# Fitting a minibinder to a phage connector protein

The starting design was a helical minibinder of 74 residues, modelled with its first two helices against a phage gp6-like head-tail connector protein from Sporolactobacillus. All structures and binding outcomes described here were computed, and none was measured in an experiment.

Target sequence: MPLTVDTLKSQLRIDSTDDDAFISELLAEAQDYIIHSVDSTQDISVYETHLMFDRACALLVGHWYFNRQQSYTASRMLPLDIPFGVTEIISMLRGIMIITPDPTTTSTGGGF

Starting binder sequence: SEESEEALELLDILREESKDAKVNPGEVIFAISIFKDDFSDETREEVEEIEENISSEESAYEIFDKLYQLYKNQ

This is the structural model for those sequences.
């Protein structure tokens, strides 16, 4: 089941609707960040089949939401800081999806 | 299952990365809430106990190590 604003609100323990639009924007930014870090040519529906994708997005949203007072003052949170572990999760997603060709050559012999 | 392997690997990553990172206690609590749904109903009670009893003296590593061991052994 794909990650939703309601799920994120439950995990953040938010009862009001005041931040719904902000959380929705953070979720979209998190999904976009992970997809473009792994493989922008694949549809989000493929990413949504992997637990690691949903958890990485949740960690990003929570990190940006929790630190919203430090990293921004008048605008949406800038992607200046990545929470612990997300870089490693991106690396593992690249391996799980088997979608990254050898970036150094066009040779297929070393791509495994 | 494939999701079980992913969840265990995620907990291991968070455990190992928390050794070198200064992790805000609120972010640790949030991470527990994210992973709580990955545990069996029986084990989830132990996760909730960890969540409720977090102290400022526990490191993020110690907390994620507890979660990792619980998940591995369920």
């Amino acid at each position: 089941m794909p990650l939703t604003v309601d799920t994120l609100k439950s995990q953040l323990r938010i009862d009001s609707t005041d931040d719904d639009a902000f959380i929705s924007e953070l979720l979209a930014e998190a999904q976009d960040y992970i997809i473009h870090s792994v493989d922008s040519t694949q549809d989000i529906s493929v990413y949504e089949t992997h637990l690691m994708f949903d958890r990485a997005c949740a960690l990003l949203v929570g990190h940006w939401y929790f630190n919203r007072q430090q990293s921004y003052t008048a605008s949406r949170m800038l992607p200046l800081d990545i929470p612990f572990g997300v870089t490693e999760i991106i690396s593992m997603l690249r391996g799980i999806m088997i979608i990254t060709p050898d970036p150094t050559t066009t040779s297929t012999g070393g791509g495994f | 299952s494939e999701e079980s392997e992913e969840a265990l690997e995620l907990l291991d990553i968070l455990r190992e990365e928390s050794k070198d990172a200064k992790v805000n206690p609120g972010e640790v609590i949030f991470a527990i809430s994210i992973f709580k749904d990955d545990f069996s109903d029986e084990t989830r009670e132990e996760v909730e106990e960890i969540e409720e009893n977090i102290s400022s003296e526990e490191s993020a590593y110690e907390i994620f190590d507890k979660l990792y061991q619980l998940y591995k052994n369920q």

On binder helix 1, Glu6 hydrogen-bonded to the backbone of target Leu51 and Met52, Leu10 rested against the same residues, and Leu14 and Glu17 reached target Phe84. On helix 2, Phe30 sat among target Gln11, Leu12, Ala58 and Gly62, while Ile34 met target Arg55, Ala58 and Leu59. Salt bridges joined binder Asp38 to target Arg55 and binder Glu51 to target Arg13.

Each new design was made by mutating the best binder so far, called the baseline, and was then compared with it.

## The helices facing target Leu51 and Leu59

The first design combined Glu3Lys, Glu6His and Phe35Ile, which lowered predicted affinity relative to the start. His6 still touched target Leu51 and made a backbone hydrogen bond with target Arg55, but it lacked the glutamate's bonds to the backbone of target Leu51 and Met52. Ile35 lost the phenylalanine's contact with target Arg55, and Lys3 found no lasting partner. Any of these changes could have contributed, and the starting design remained the baseline.

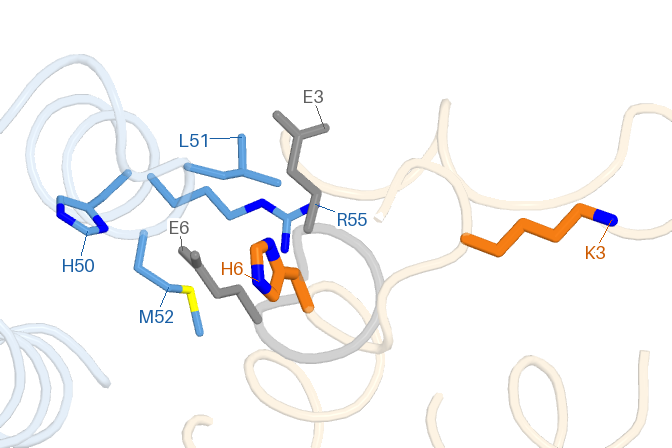
Glu6His and Glu3Lys near target His50, Leu51, Met52 and Arg55, with old side chains in gray, new ones in orange and target residues in blue. Throughout, dashed lines are the polar contacts of just the one model drawn; the text counts only contacts that most of the models share.

After Glu3Asp, Ala31Ile and Ser33Arg, the binder was predicted to hold the target more tightly. Ala31 had only grazed target Leu59, whereas the larger isoleucine lay against both Leu59 and Phe84, plausibly filling a hydrophobic gap. Arg33 added a hydrogen bond to the backbone of target Gln11 and leaned on target Arg13 despite their shared positive charge. Asp3, like the glutamate before it, hardly reached the target. All three mutations entered the baseline.

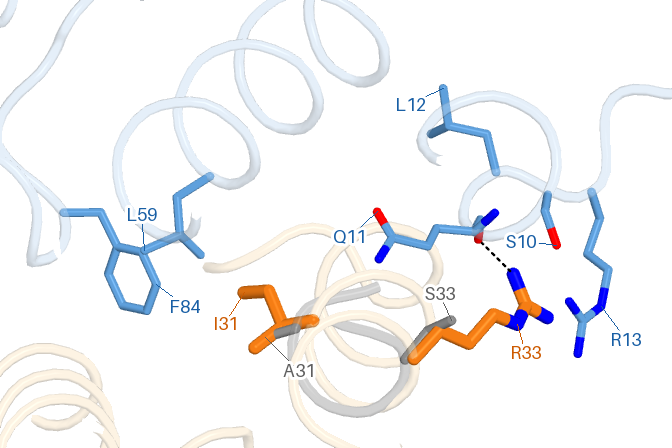
Ser33Arg and Ala31Ile with target Gln11, Arg13, Leu59 and Phe84.

Phe30Met, Ile34Gln and Asp38Gln were predicted to impair binding severely. The binder could not be placed reliably on the target, so only the old contacts offered clues. The design had removed the ring beside target Leu12, put a polar amide where isoleucine had met target Leu59, and neutralized the partner of target Arg55. That probably disturbed too much of helix 2 at once, and the set was dropped.

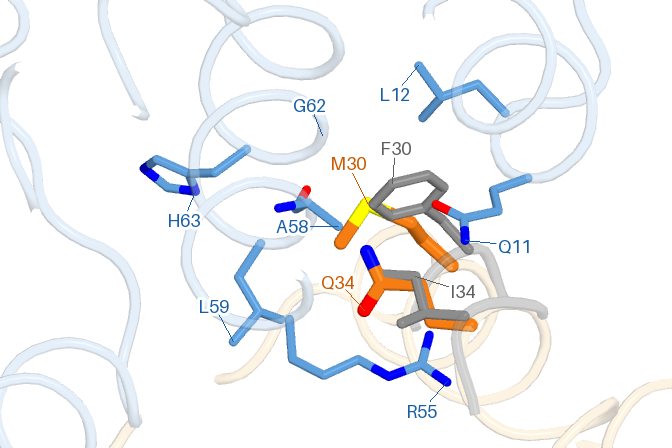
Phe30Met and Ile34Gln with target Gln11, Leu12, Arg55, Ala58, Leu59 and Gly62.

Leu11Phe, tried alone, lowered computed affinity and was not kept. Neither side chain made lasting contact with the target, yet binder Glu6 lost its hydrogen bonds to the backbone of target Leu51 and Met52. The bulkier ring may have altered how helix 1 sat, affecting the interface from a distance.

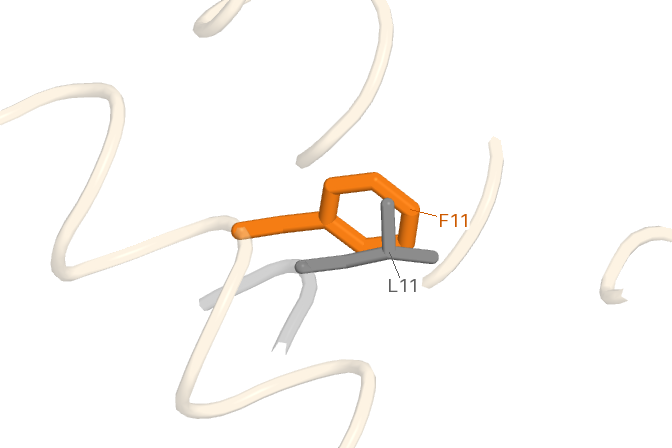
Leu11Phe, with no target residue near enough to be drawn.

With Ile34Val, the modelled binder gripped the target more tightly than the baseline did. Valine, one carbon smaller, kept the contact with target Ala58 and exchanged those with target Arg55 and Leu59 for one with Gln11. A compact hydrophobic group may have let helix 2 settle more comfortably, though the contacts alone did not show why the exchange helped. Val34 was carried forward.

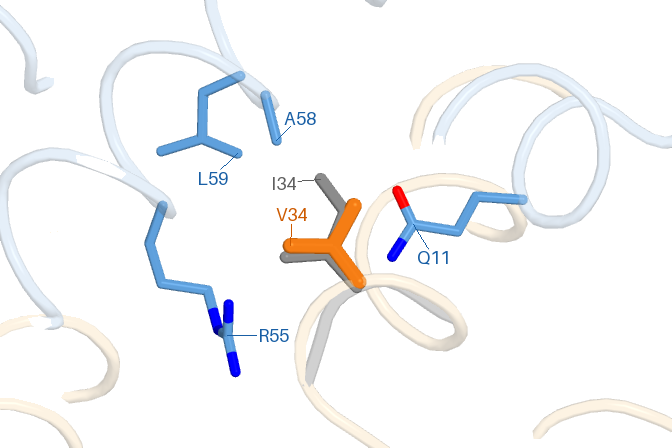
Ile34Val among target Gln11, Arg55, Ala58 and Leu59.

## Around target Arg13, Arg55 and Gly62

Glu2Tyr, Leu10Thr and Glu51Ala together made no appreciable difference to predicted binding. Tyr2 lost a hydrogen bond to target His50, and the short Thr10 only skimmed target Met52, Arg55 and Ile89, where leucine had rested. Ala51 gave up the salt bridge to target Arg13. However, binder Glu48 took over that bridge and binder Ala7 came against target Leu51, which may have offset the losses. The baseline was unchanged.

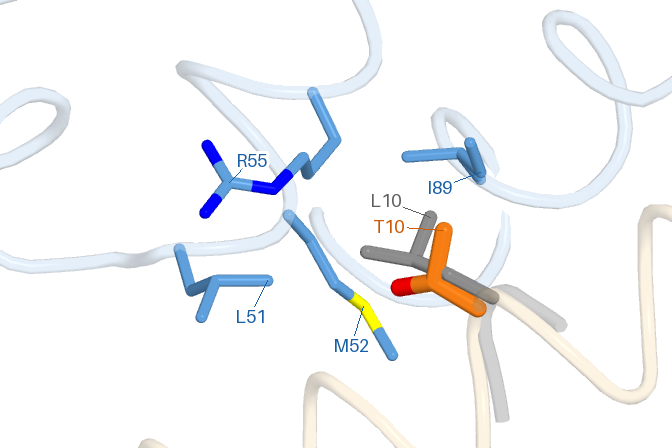
Leu10Thr with target Leu51, Met52, Arg55 and Ile89.

Val23Ala and Phe30Asp reduced predicted affinity. Ala23 still touched target Phe84, but Asp30 only brushed target Leu12 and Leu59, leaving most of the ring's former site uncovered. Binder Glu27 also traded its hydrogen bond to target His63 for one to the backbone of target Phe84. A short, charged side chain is costly to strip of water and covers nonpolar surface poorly, so Asp30 was the likelier cause. Neither mutation was retained.

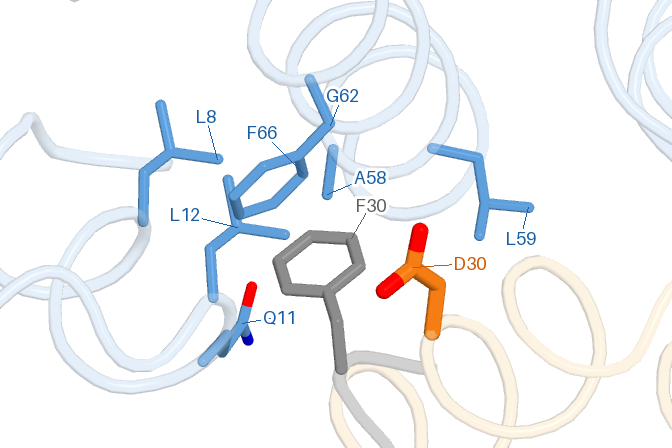
Phe30Asp with target Gln11, Leu12, Ala58, Leu59, Gly62 and Phe66.

After Asp38Glu, the binder was expected to hold on more loosely. The salt bridge to target Arg55 survived, and the longer side chain also reached target Leu51. Elsewhere, binder Leu14 gained a contact with target Leu59, while binder Glu6 lost a hydrogen bond to target His50. These contacts gave no clear explanation, although the shorter, less flexible aspartate may have suited the bridge better. Asp38 stayed.

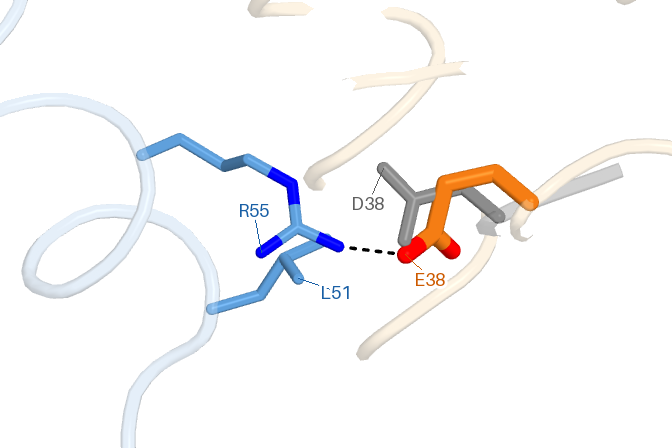
Asp38Glu beside target Leu51 and Arg55.

Glu2Lys, Ala21Met and Phe30Asp probably impaired binding, according to the prediction. Position 2 switched its hydrogen bonding from target His50 to Thr49, and Met21 touched target Phe84 as alanine had. Asp30 again failed to replace the ring's broad contact, this time just grazing target Leu59. Its presence in two different setbacks strengthened the case against an acid here, and the design was set aside.

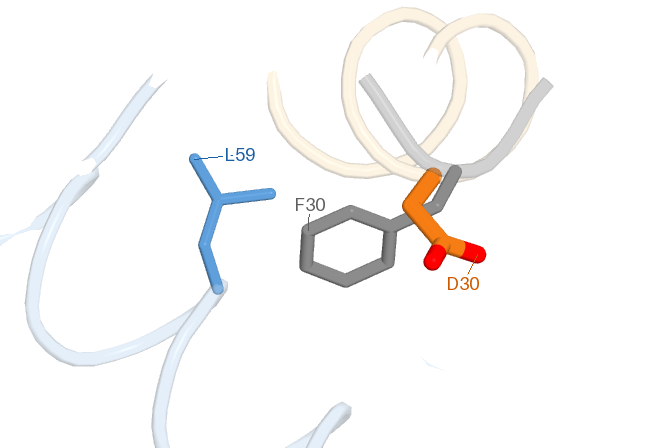
Phe30Asp near target Leu59, with the old binder overlaid on the new pose.

Against the same baseline, Glu27His, Phe30Lys and Glu51Ile sharply lowered computed affinity. No dependable arrangement of the complex emerged. Glu27 had hydrogen-bonded to target His63 and Glu51 had paired with target Arg13, so the design replaced both polar anchors while putting a charge at the largely nonpolar site of Phe30. Their separate effects could not be told apart, and all three were discarded.

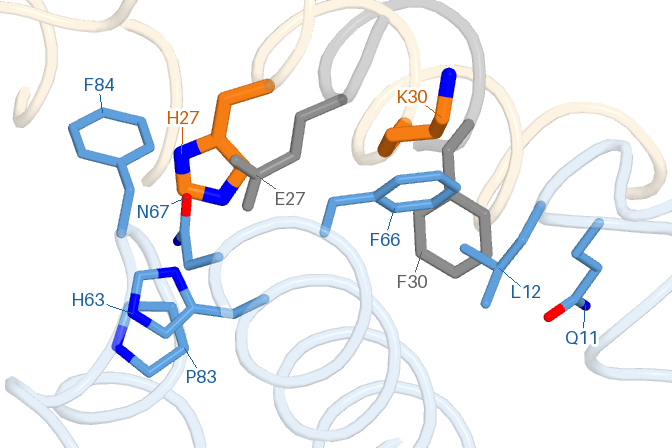
Phe30Lys and Glu27His with target Gln11, Leu12, His63, Phe66 and Phe84.

## Binder position 6 and the middle of helix 2

With Glu6Gln and Arg33Ile, the predicted hold on the target became much looser. Gln6 touched target Met52 but made none of the glutamate's hydrogen bonds to target His50 or the backbone of Leu51 and Met52. Ile33 stayed against target Gln11, losing both the bond to its backbone and the contact with target Arg13. Both helices had thus given up hydrogen bonds, a plausible reason for the drop. The pair was rejected.

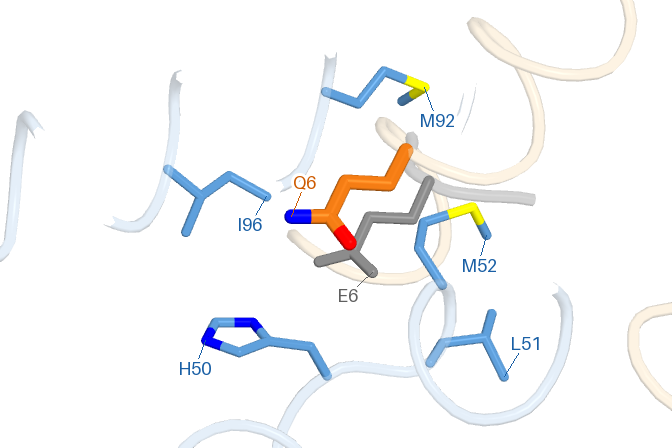
Glu6Gln with target His50, Leu51, Met52, Met92 and Ile96.

Ile31Val and Val34Gln were computed to weaken binding greatly. The shorter Val31 scarcely reached target Leu59. Gln34 made a backbone hydrogen bond with target Arg55 but lost valine's fit against target Gln11 and Ala58, and binder Glu6 shed some of its hydrogen bonding too. Glutamine at position 34 had now appeared in two large declines, suggesting a preference for a hydrophobic residue, although it was never tested alone. The baseline stood.

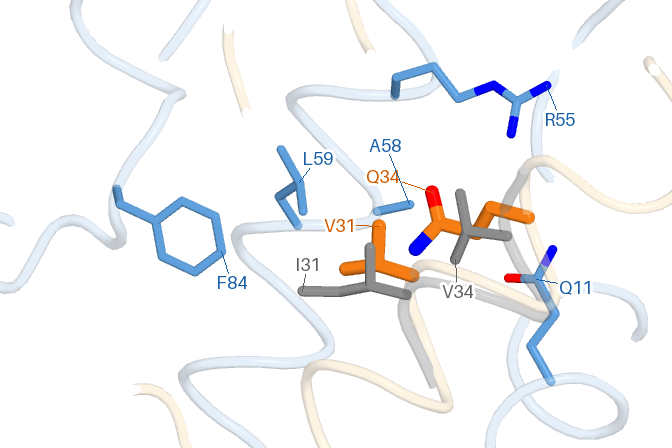
Val34Gln and Ile31Val with target Gln11, Arg55, Ala58, Leu59 and Phe84.

Glu6Gln paired with Phe30Leu raised predicted affinity. Leu30 kept the contact with target Gly62 but otherwise took up new neighbors, target Leu59, His63 and Pro83. Gln6 again lacked the glutamate's hydrogen bonds and now lay against target Met92, as did binder Leu10. Binder Leu14 reached target Glu88, and binder Glu27 bonded to the backbone of target Phe84.

Leucine may have allowed a different fit while keeping position 30 hydrophobic. The result also cast suspicion on Arg33Ile in the earlier pairing with Glu6Gln, without proving it responsible. Gln6 and Leu30 both joined the baseline.

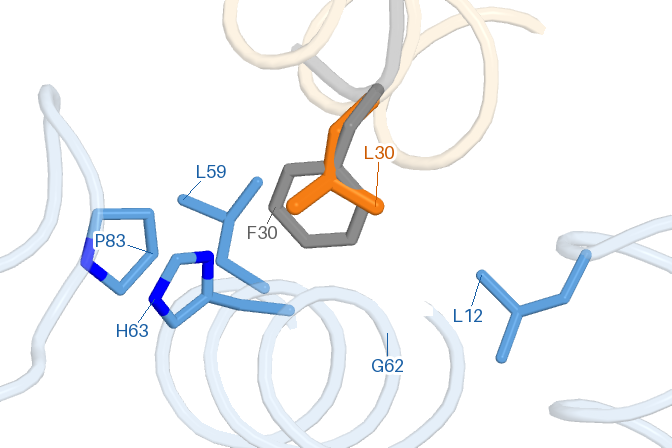
Phe30Leu with target Leu12, Leu59, Gly62, His63 and Pro83, the old binder being superimposed on the new pose.

## The patch around target Phe84 and Glu88

After Leu14Glu and Ile31Phe, the binder was modelled as holding on less tightly. Glu14 stayed against target Phe84 and bonded to the backbone of target Gly85, but it brought a negative charge close to target Glu88. Phe31 lost isoleucine's contact with target Phe84, and binder Glu27 lost its backbone hydrogen bond there. Repulsion and an ill-fitting ring were both plausible causes, and neither mutation was kept.

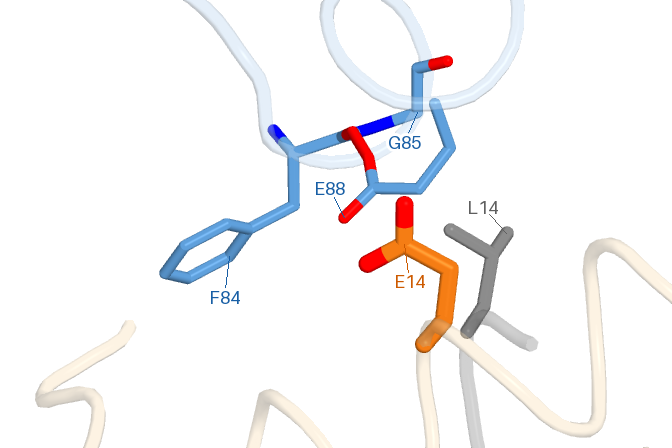
Leu14Glu beside target Phe84, Gly85 and Glu88.

Ala7Val, Glu17Lys and Gly26Gln were predicted to improve binding. Lys17 touched target Phe84 and Glu88 just as the glutamate had, but it removed the clash of negative charges with Glu88. That was the simplest explanation, although no salt bridge appeared and the mutation was not isolated. Val7 only brushed target Leu51 and Met52, and Gln26 had no persistent target contact, though replacing a glycine could have steadied helix 2. This design became the baseline.

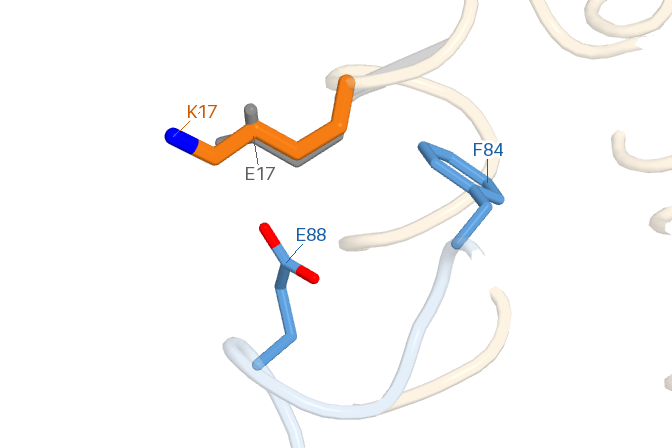
Glu17Lys beside target Phe84 and Glu88.

Leu10Glu, Leu14Asn and Leu30Tyr cut predicted affinity steeply. Each made a new polar interaction: Glu10 formed a salt bridge with target Arg55, while Asn14 and Tyr30 bonded to the target backbone at Phe84 and Ala58, respectively. But the binder shifted, and helix 1 lost contacts with target Leu51, Ile89, Met92 and Ile96. Tyr30 occupied much the same site as the original phenylalanine. The new bonds apparently could not repay the lost hydrophobic contact, and the design was dropped.

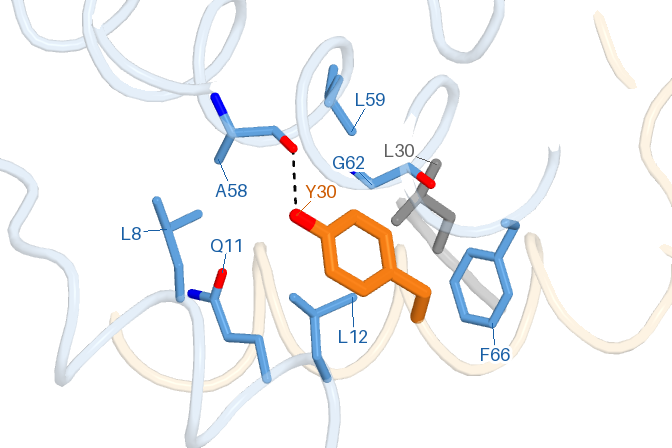
Leu30Tyr with target Gln11, Leu12, Ala58, Gly62 and Phe66.

## The whole interface

The best design overall was the one produced by adding Ala7Val, Glu17Lys and Gly26Gln. It also carried Glu3Asp, Glu6Gln, Phe30Leu, Ala31Ile, Ser33Arg and Ile34Val. Its predicted binding was far better than that of the start, and its interface was modelled with confidence.

Final binder sequence: SEDSEQVLELLDILREKSKDAKVNPQEVILIIRVFKDDFSDETREEVEEIEENISSEESAYEIFDKLYQLYKNQ

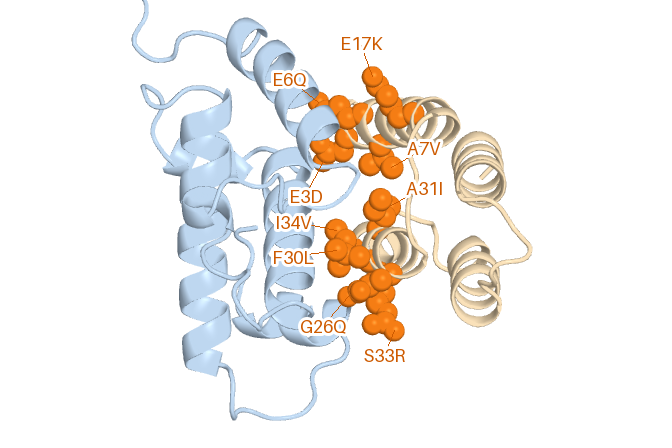
The final complex, with the target in pale blue, the binder in pale orange and the side chains that differ from the start as orange spheres.

On helix 2, the predictions favored modestly sized hydrophobic side chains: Leu30 against target Leu59, Gly62, His63 and Pro83, Ile31 against target Phe84, and Val34, which ended up against target Arg55, Ala58 and Leu59. Of these, only Val34 was shown to help on its own. On helix 1, the favored design placed Leu10 on target Ile89 and Met92, with Leu14 and the positive Lys17 by target Phe84 and Glu88.

Polar residues framed that core. Binder Glu27 bonded to the backbone of target Phe84, binder Arg33 lay along target Arg13, and aspartate was preferred over glutamate at position 38, opposite target Arg55. The hydrogen bonds of binder Glu6 and the salt bridge of binder Glu51 appeared replaceable.

The predictions disfavored designs with a charge at binder position 30, glutamine at 34, phenylalanine at 11, or an added acid near target Glu88. Overall, they favored keeping the target's hydrophobic surface closely covered over trading that coverage for extra polar bonds.